The target is a MoaD family protein from Archaea.

Target sequence: MVSIRFSSALNNITRTRSTSIDLGDTTVKSLFDRLTTEYGEEFERRLLHDGEVRRFVNVYVNGEDIRHLSGLATEITDADEISILPAVSGG

Starting nanobody (VHH) binder, numbered sequentially along the chain: QWQLVESGGGLVQAGGSLRLSCTASGFTVSTTDGGWYRQTAGNEREWVAFIYEYGDIDYADSVKGRFTISRDNAKNTVYLQMNSLKPEDTAVYYCAAGSVSGPAISWGQGTPVTVSS

Predicted structure:
Amino acid sequence: MVSIRFSSALNNITRTRSTSIDLGDTTVKSLFDRLTTEYGEEFERRLLHDGEVRRFVNVYVNGEDIRHLSGLATEITDADEISILPAVSGG
Amino acid sequence: QWQLVESGGGLVQAGGSLRLSCTASGFTVSTTDGGWYRQTAGNEREWVAFIYEYGDIDYADSVKGRFTISRDNAKNTVYLQMNSLKPEDTAVYYCAAGSVSGPAISWGQGTPVTVSS
């Protein structure tokens, strides 16, 4: 099962800090589609705009930002850990 | 050119209130995600409050119930109402905004807030 950790900012939507989902081998995009089905369009809206991750949101696979991988097309397995956190942007 | 100008910082007694303003030029705040960060000396900037272009709002746990973010689209301005201020709220407060799918985050110059005990 894929492990997902949510920032506290998502707590009003997910009602949890973490969850596990059994999707087999998949992509971050497909994971987000499944999570949107679970938590509603508000979840997707909080994370994405026009199909892209919002500038002030970071998504990590095993601690690596997906922007440094393949973005939403990044492949994931049920051994992976996903974290969705607010961006800490430095000037 | 995108610019953000903060105002409203200053010295305030613990338990007091302060309202920060952030006026944008060169872009429209209603088409961006944006909000407030703060920074103390020797530390990274920390997220405080955030408003999404579609209007939803998030707060850091340390300020929930005390701070309120809002946006006046007619004035192209984002506000942070800070109530029940504590000495640990002392920091330089930065306004930030970025296009939701664009390349860069714009930052203001910062407005200092000092909360005395």

Every structure and every verdict on binding here comes from computation, not from experiment.

## Trial 1: D33I

What happens when isoleucine replaces Asp33 in the binder's CDR1? D33I is predicted to bind worse than the starting design, which remains the baseline. Asp33 forms a salt bridge with target Arg54 and rests against target Phe56. Isoleucine has no charge to offer the arginine, a plausible cost, but the variant cannot be placed reliably on the target, so its contacts are unknown.

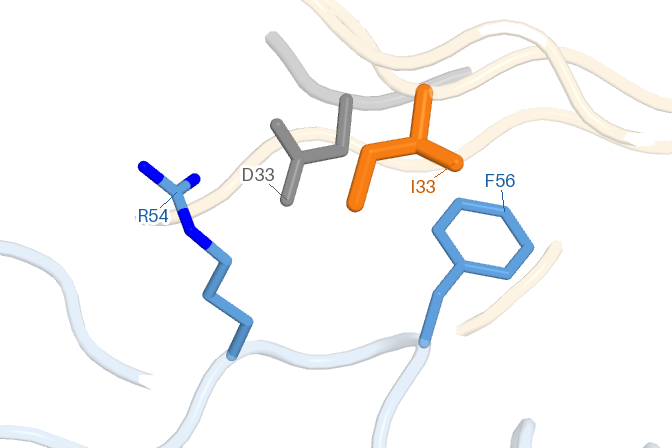
D33I with target Arg54 and Phe56, showing the old side chain in gray, the new one in orange and target residues in blue. Throughout, dashed lines are the polar contacts of just the one model drawn; the text goes by what most predictions agree on, which may be fewer bonds.

## Trial 2: G34M

How does methionine fare at the next CDR1 position? The calculation favors G34M, and it becomes the baseline. Gly34 has no consistent contact with the target, and Met34 only grazes target Phe56. Elsewhere, binder Pro103 gains a backbone hydrogen bond to target Arg55, while binder Tyr54 loses its hydrogen bond to target Arg46 and binder Val100 leaves target His49. The benefit may be indirect, perhaps from methionine filling space within the nanobody and settling its loops.

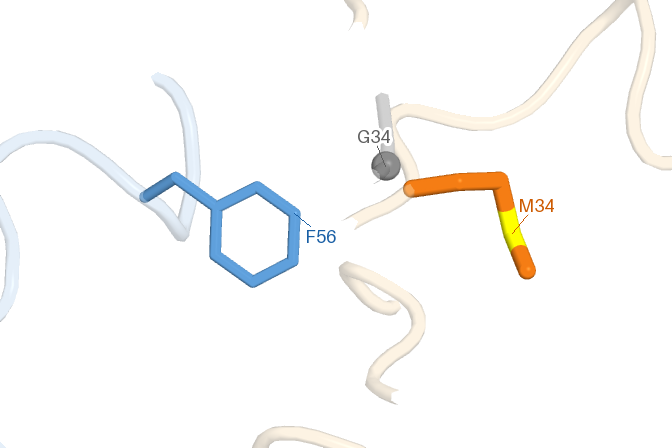
G34M with target Phe56.

## Trial 3: Y54F

Does Tyr54 in the binder's CDR2 need its hydroxyl? Y54F comes out about level with the baseline and is not kept. Tyrosine lies against target Arg45, Arg46 and Arg54, whereas phenylalanine retains only the Arg45 contact. Binder Tyr52 shifts from target Arg54 to Phe56, and binder Glu53 trades its hydrogen bond to target His49 for packing against target Arg54. These gains and losses may roughly cancel.

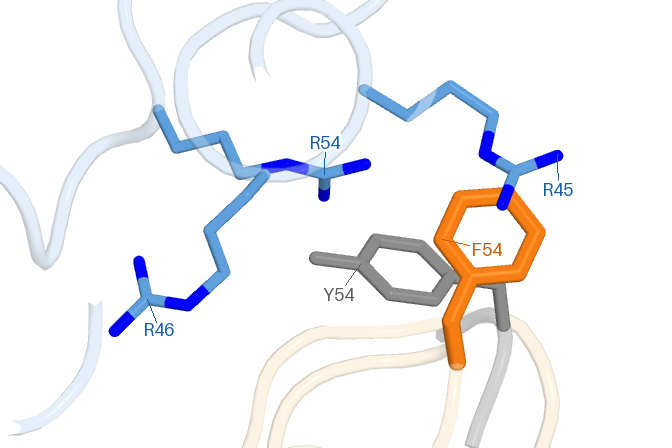
Y54F with target Arg45, Arg46 and Arg54.

## Trial 4: E53S

What if the binder's Glu53, also in CDR2, shrinks to serine? E53S leaves predicted binding about the same, so the baseline stands. Glutamate hydrogen-bonds to target His49, while serine only brushes target His49 and Arg54. In the binder's framework, Arg45 and Trp107 both gain contact with target Ser89, and Trp107 leaves target Gly90. The lost hydrogen bond seems either minor or compensated.

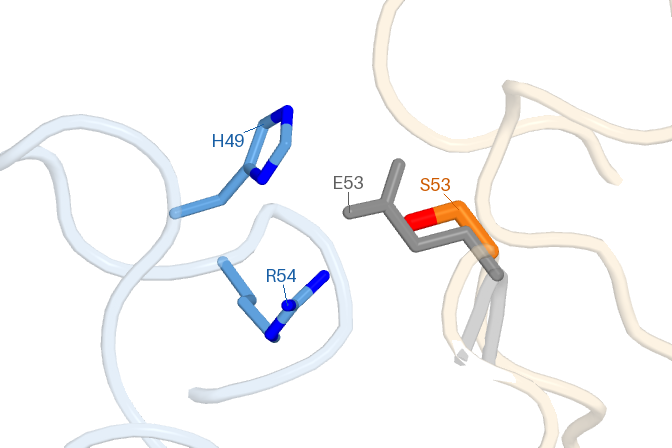
E53S with target His49 and Arg54.

## Trial 5: Y54D

How does an acid compare with the ring at binder position 54? The calculation has no real preference between Y54D and the baseline, and tyrosine stays. Aspartate replaces packing against target Arg45, Arg46 and Arg54 with salt bridges to target Arg45 and Arg54. Binder Glu53, Asp58 and Val100 gain some packing, while binder Trp107 loses its contact with target Gly90. This arginine cluster appears to accept charge pairing about as readily as an aromatic face.

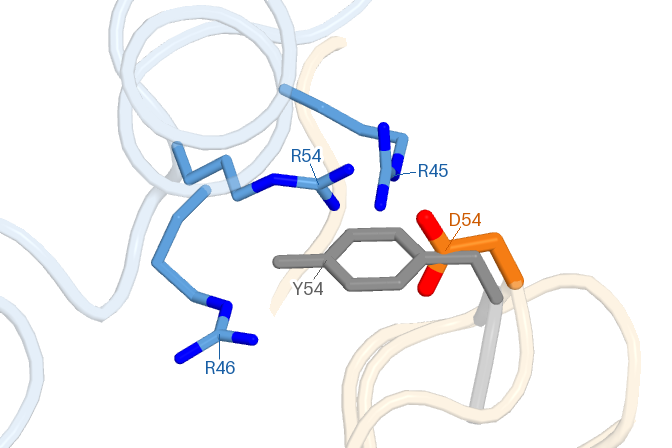
Y54D with target Arg45, Arg46 and Arg54.

## Trial 6: A104Y

What does a large ring do in place of Ala104 in the binder's CDR3? A104Y makes little difference to predicted binding and is set aside. Alanine and tyrosine both make only glancing contact with target Arg55, so the extra bulk apparently finds little to hold. Binder Asp33 adds packing against target Arg54, with no evident benefit.

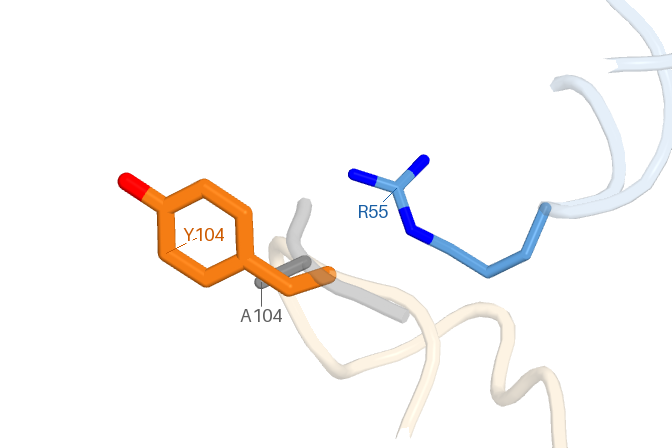
A104Y with target Arg55.

## Trial 7: E53D

Does the length of the acid at binder position 53 matter? E53D is predicted to bind better and joins G34M in the baseline. Where Glu53 has just a hydrogen bond to target His49, Asp53 makes that bond plus a salt bridge with target Arg54. The shorter side chain may hold its carboxylate where it can serve both partners.

Other contacts could contribute too. Binder Tyr54 regains its hydrogen bond to target Arg46, binder Asp33 packs against target Arg54, and binder Trp107 moves from target Gly90 to Ser89.

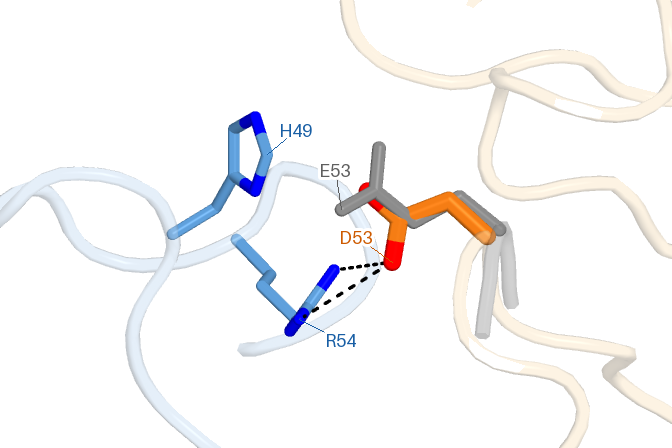
E53D with target His49 and Arg54.

## Trial 8: I105D

What follows when the binder's Ile105, in CDR3, becomes aspartate? I105D is strongly disfavored by the calculation and is dropped. Isoleucine sits against the ring of target Phe56. Aspartate gives up that contact and only skims target Arg55, Gly90 and Gly91, forming no salt bridge. Target Ser89 gains a hydrogen bond from binder Glu44 but loses its contact with binder Trp107. The likely problem is exchanging hydrophobic cover for a charge that prefers water.

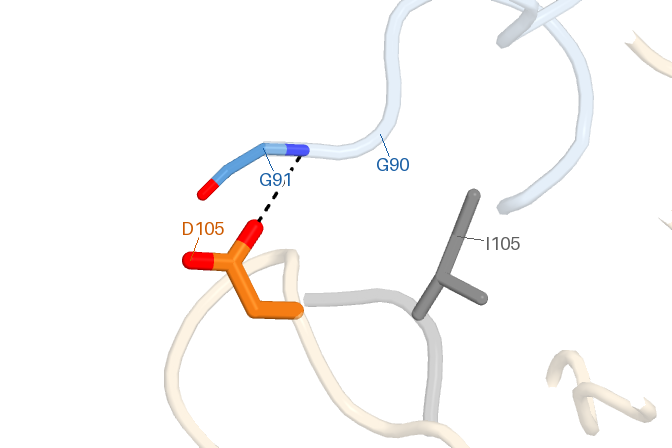
I105D with target Gly90 and Gly91, the old binder superimposed on the new pose.

## Trial 9: Y52I

Can isoleucine stand in for Tyr52 in the binder's CDR2? Y52I is predicted to bind worse, so tyrosine remains. Its ring spans target Arg46 and Arg54, while isoleucine reaches only Arg54. Although binder Phe50 now meets target Arg46, that arginine loses its hydrogen bond from binder Tyr54 and its salt bridge with binder Asp56. Binder Asp33 also stops packing against target Arg54. The broad ring may help position both arginines for their other partners.

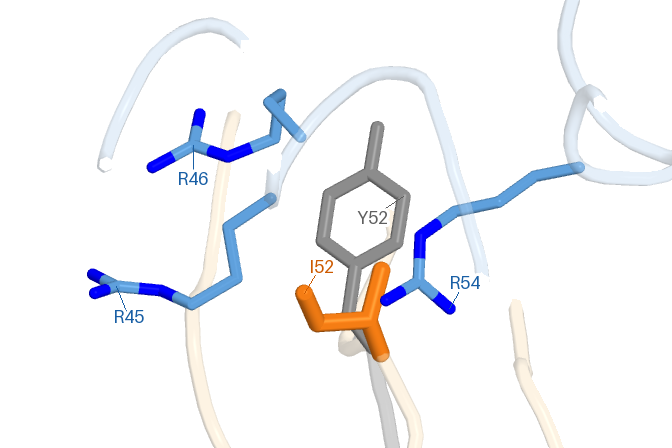
Y52I with target Arg45, Arg46 and Arg54.

## Trial 10: D58L

How does leucine do in place of the binder's Asp58, further along CDR2? The calculation disfavors D58L, leaving the baseline unchanged. Aspartate touches target Ala9 and forms a salt bridge with target Arg46, both in helices. Leucine keeps only the Ala9 contact, which points to the missing charge pair as the cost. Binder Trp107 also slips from target Ser89 back to Gly90.

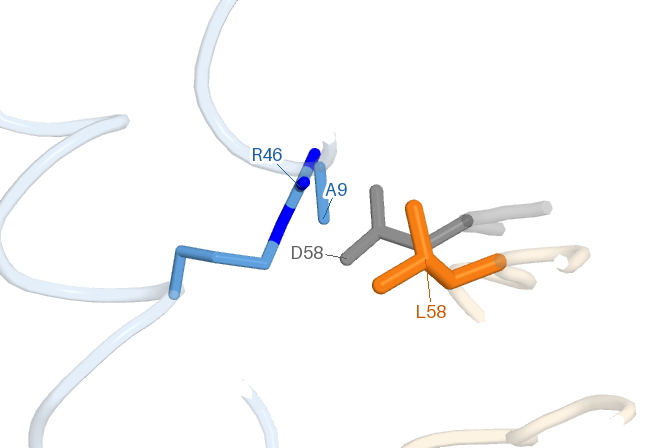
D58L with target Ala9 and Arg46.

## Trial 11: D56P

What about proline in place of the binder's Asp56, another CDR2 acid? D56P is favored by the calculation and is carried forward. Aspartate forms salt bridges with target Arg45 and Arg46, but it also sits near the negative charge of target Glu42. Proline simply rests against target Arg46. Binder Tyr54 now packs against target Glu42 and hydrogen-bonds to it, while binder Asp33 loses its packing against target Arg54.

Relief from repulsion, perhaps helped by a stiffer loop, seems to outweigh the lost salt bridges. A charged residue has to be judged by all of its neighbors.

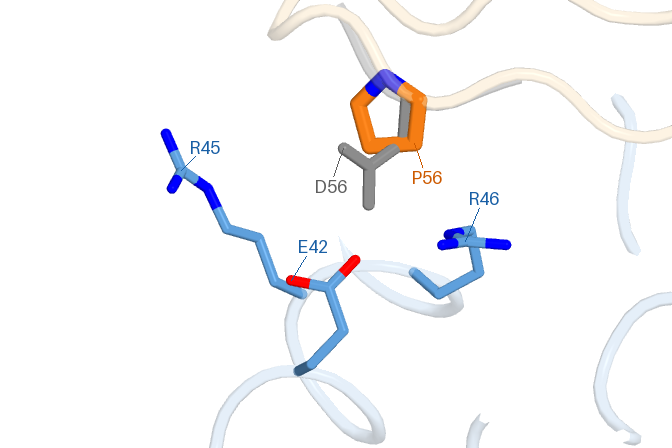
D56P with target Glu42, Arg45 and Arg46.

## Trial 12: D58W

How does tryptophan suit binder position 58? With D58W, the design is predicted to bind far worse, and aspartate stays. Tryptophan contacts both target Ala9 and Arg46 but cannot reproduce aspartate's salt bridge. Binder Asp53 also loses its hydrogen bond to target His49, and binder Tyr54 comes away from target Arg54. As with leucine the charge is gone, and here the bulk may additionally disturb CDR2.

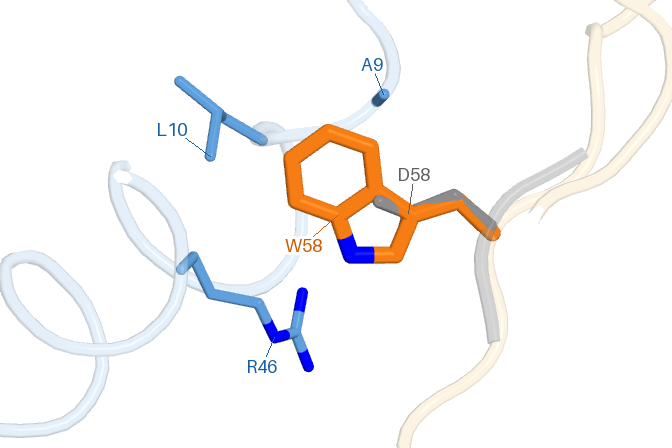
D58W with target Ala9, Leu10 and Arg46.

## Trial 13: A104N

Does a polar amide change anything at binder position 104? Predicted binding is essentially unchanged by A104N, which is not adopted. Asparagine, like alanine, scarcely reaches target Arg55, and no other contacts shift. Together with the tyrosine result, this suggests a tolerant position at the edge of the interface.

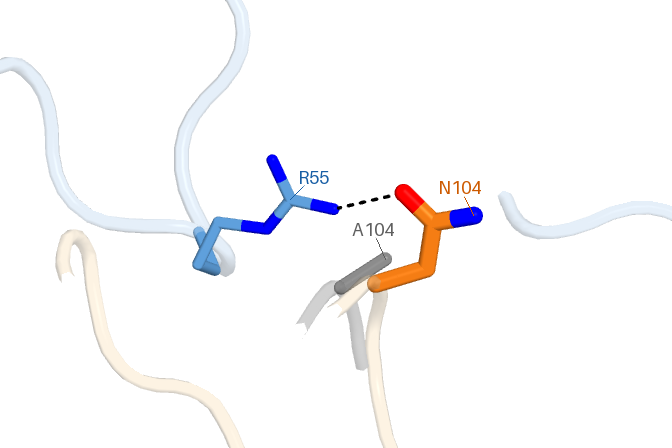
A104N with target Arg55.

## Trial 14: Y54R

What does a positive charge do at binder position 54? The calculation heavily disfavors Y54R, so the baseline holds. By now Tyr54 hydrogen-bonds to target Glu42 and Arg46, including the latter's backbone, and lies against target Glu42, Arg45 and Arg54. The new arginine loses all of this and merely grazes target His49, though binder Asp58 gains packing against target Arg46. Since phenylalanine and aspartate are tolerated on an earlier baseline, repulsion from the target's arginines is a reasonable explanation.

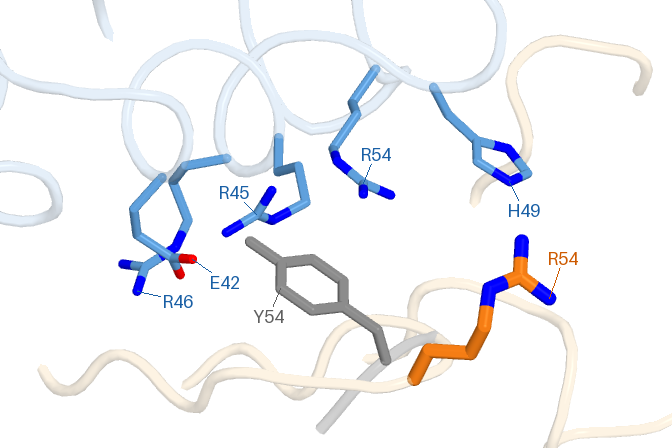
Y54R with target Glu42, Arg45, Arg46, His49 and Arg54.

## Trial 15: G102R

What does arginine do in place of Gly102 in the binder's CDR3? G102R is predicted to bind better and enters the baseline. Glycine makes only faint contact with target Arg55. Arg102 forms a backbone hydrogen bond to it, and binder Ile105 gains packing against the same residue. The contacts show no direct role for the new side chain, so the gain may come from a change in loop shape once the flexible glycine is gone.

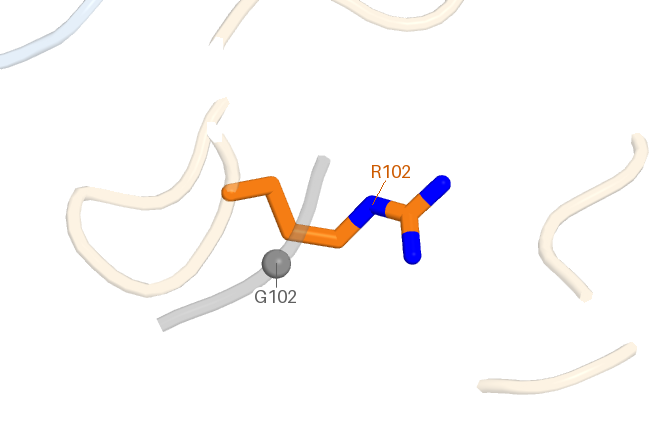
G102R, with no target residue near enough to be drawn.

## Trial 16: G98D

How does aspartate fare in place of the binder's Gly98, also in CDR3? G98D is predicted to bind much worse and is not kept. Glycine lightly touches target Arg55 and Phe56. Aspartate presses against both and forms a salt bridge with Arg55, while binder Tyr37 loses its packing against target Ala87. These contacts do not readily explain so large a drop, though crowding or burial of a charge beside target Phe56 could be responsible.

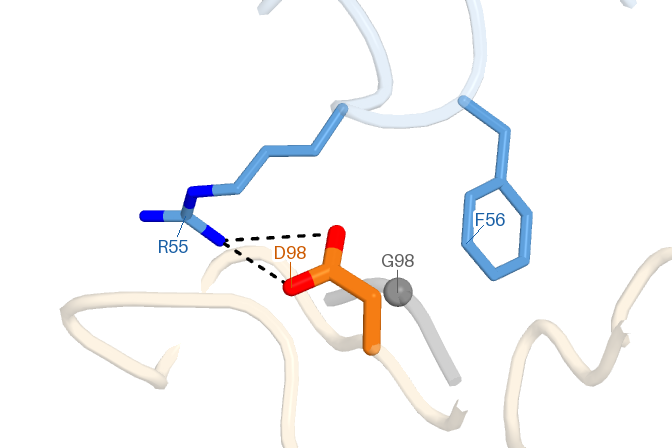
G98D with target Arg55 and Phe56.

## The resulting design

The best design in the series carries G34M+E53D+D56P+G102R. It is predicted to bind far better than the start, and its interface is modelled with confidence.

Final sequence: QWQLVESGGGLVQAGGSLRLSCTASGFTVSTTDMGWYRQTAGNEREWVAFIYDYGPIDYADSVKGRFTISRDNAKNTVYLQMNSLKPEDTAVYYCAAGSVSRPAISWGQGTPVTVSS

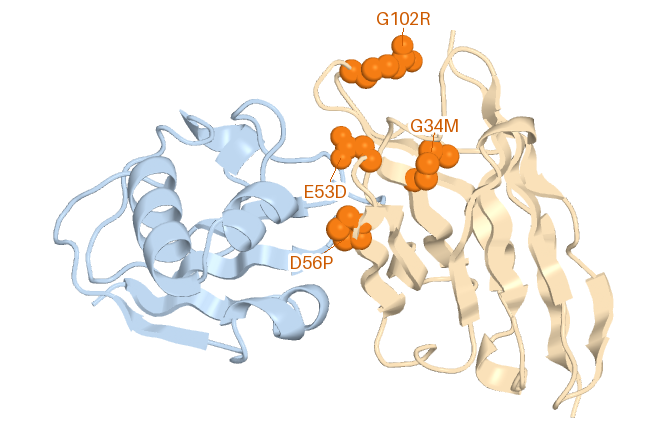
The whole final complex, with the target in pale blue, the binder in pale orange and the side chains that differ from the start as orange spheres.

## What this target wants

Around target Arg45, Arg46 and Arg54, the predictions favor well-placed acids and aromatic rings. Binder Asp33 and Asp53 pair with target Arg54, and binder Asp58 pairs with target Arg46. Binder Tyr52 and Tyr54 lie against the arginines, with position 54 also accepting phenylalanine or aspartate on an earlier baseline. At binder position 56, near target Glu42, neutral proline is preferred to aspartate.

Around target Phe56, the predictions favor hydrophobic cover from binder Ile105, alongside Tyr37, Phe50 and Ala96, which are not varied here. They also prefer methionine at binder position 34 and arginine at 102 over glycine, possibly for their effects on loop shape, while position 104 is indifferent to the substitutions tried.

The predictions argue against hydrophobic replacements for binder Asp33 or Asp58, trading the ring at 52 for isoleucine, a positive charge at 54, and an acid at 98 or 105, close to the target's Phe56.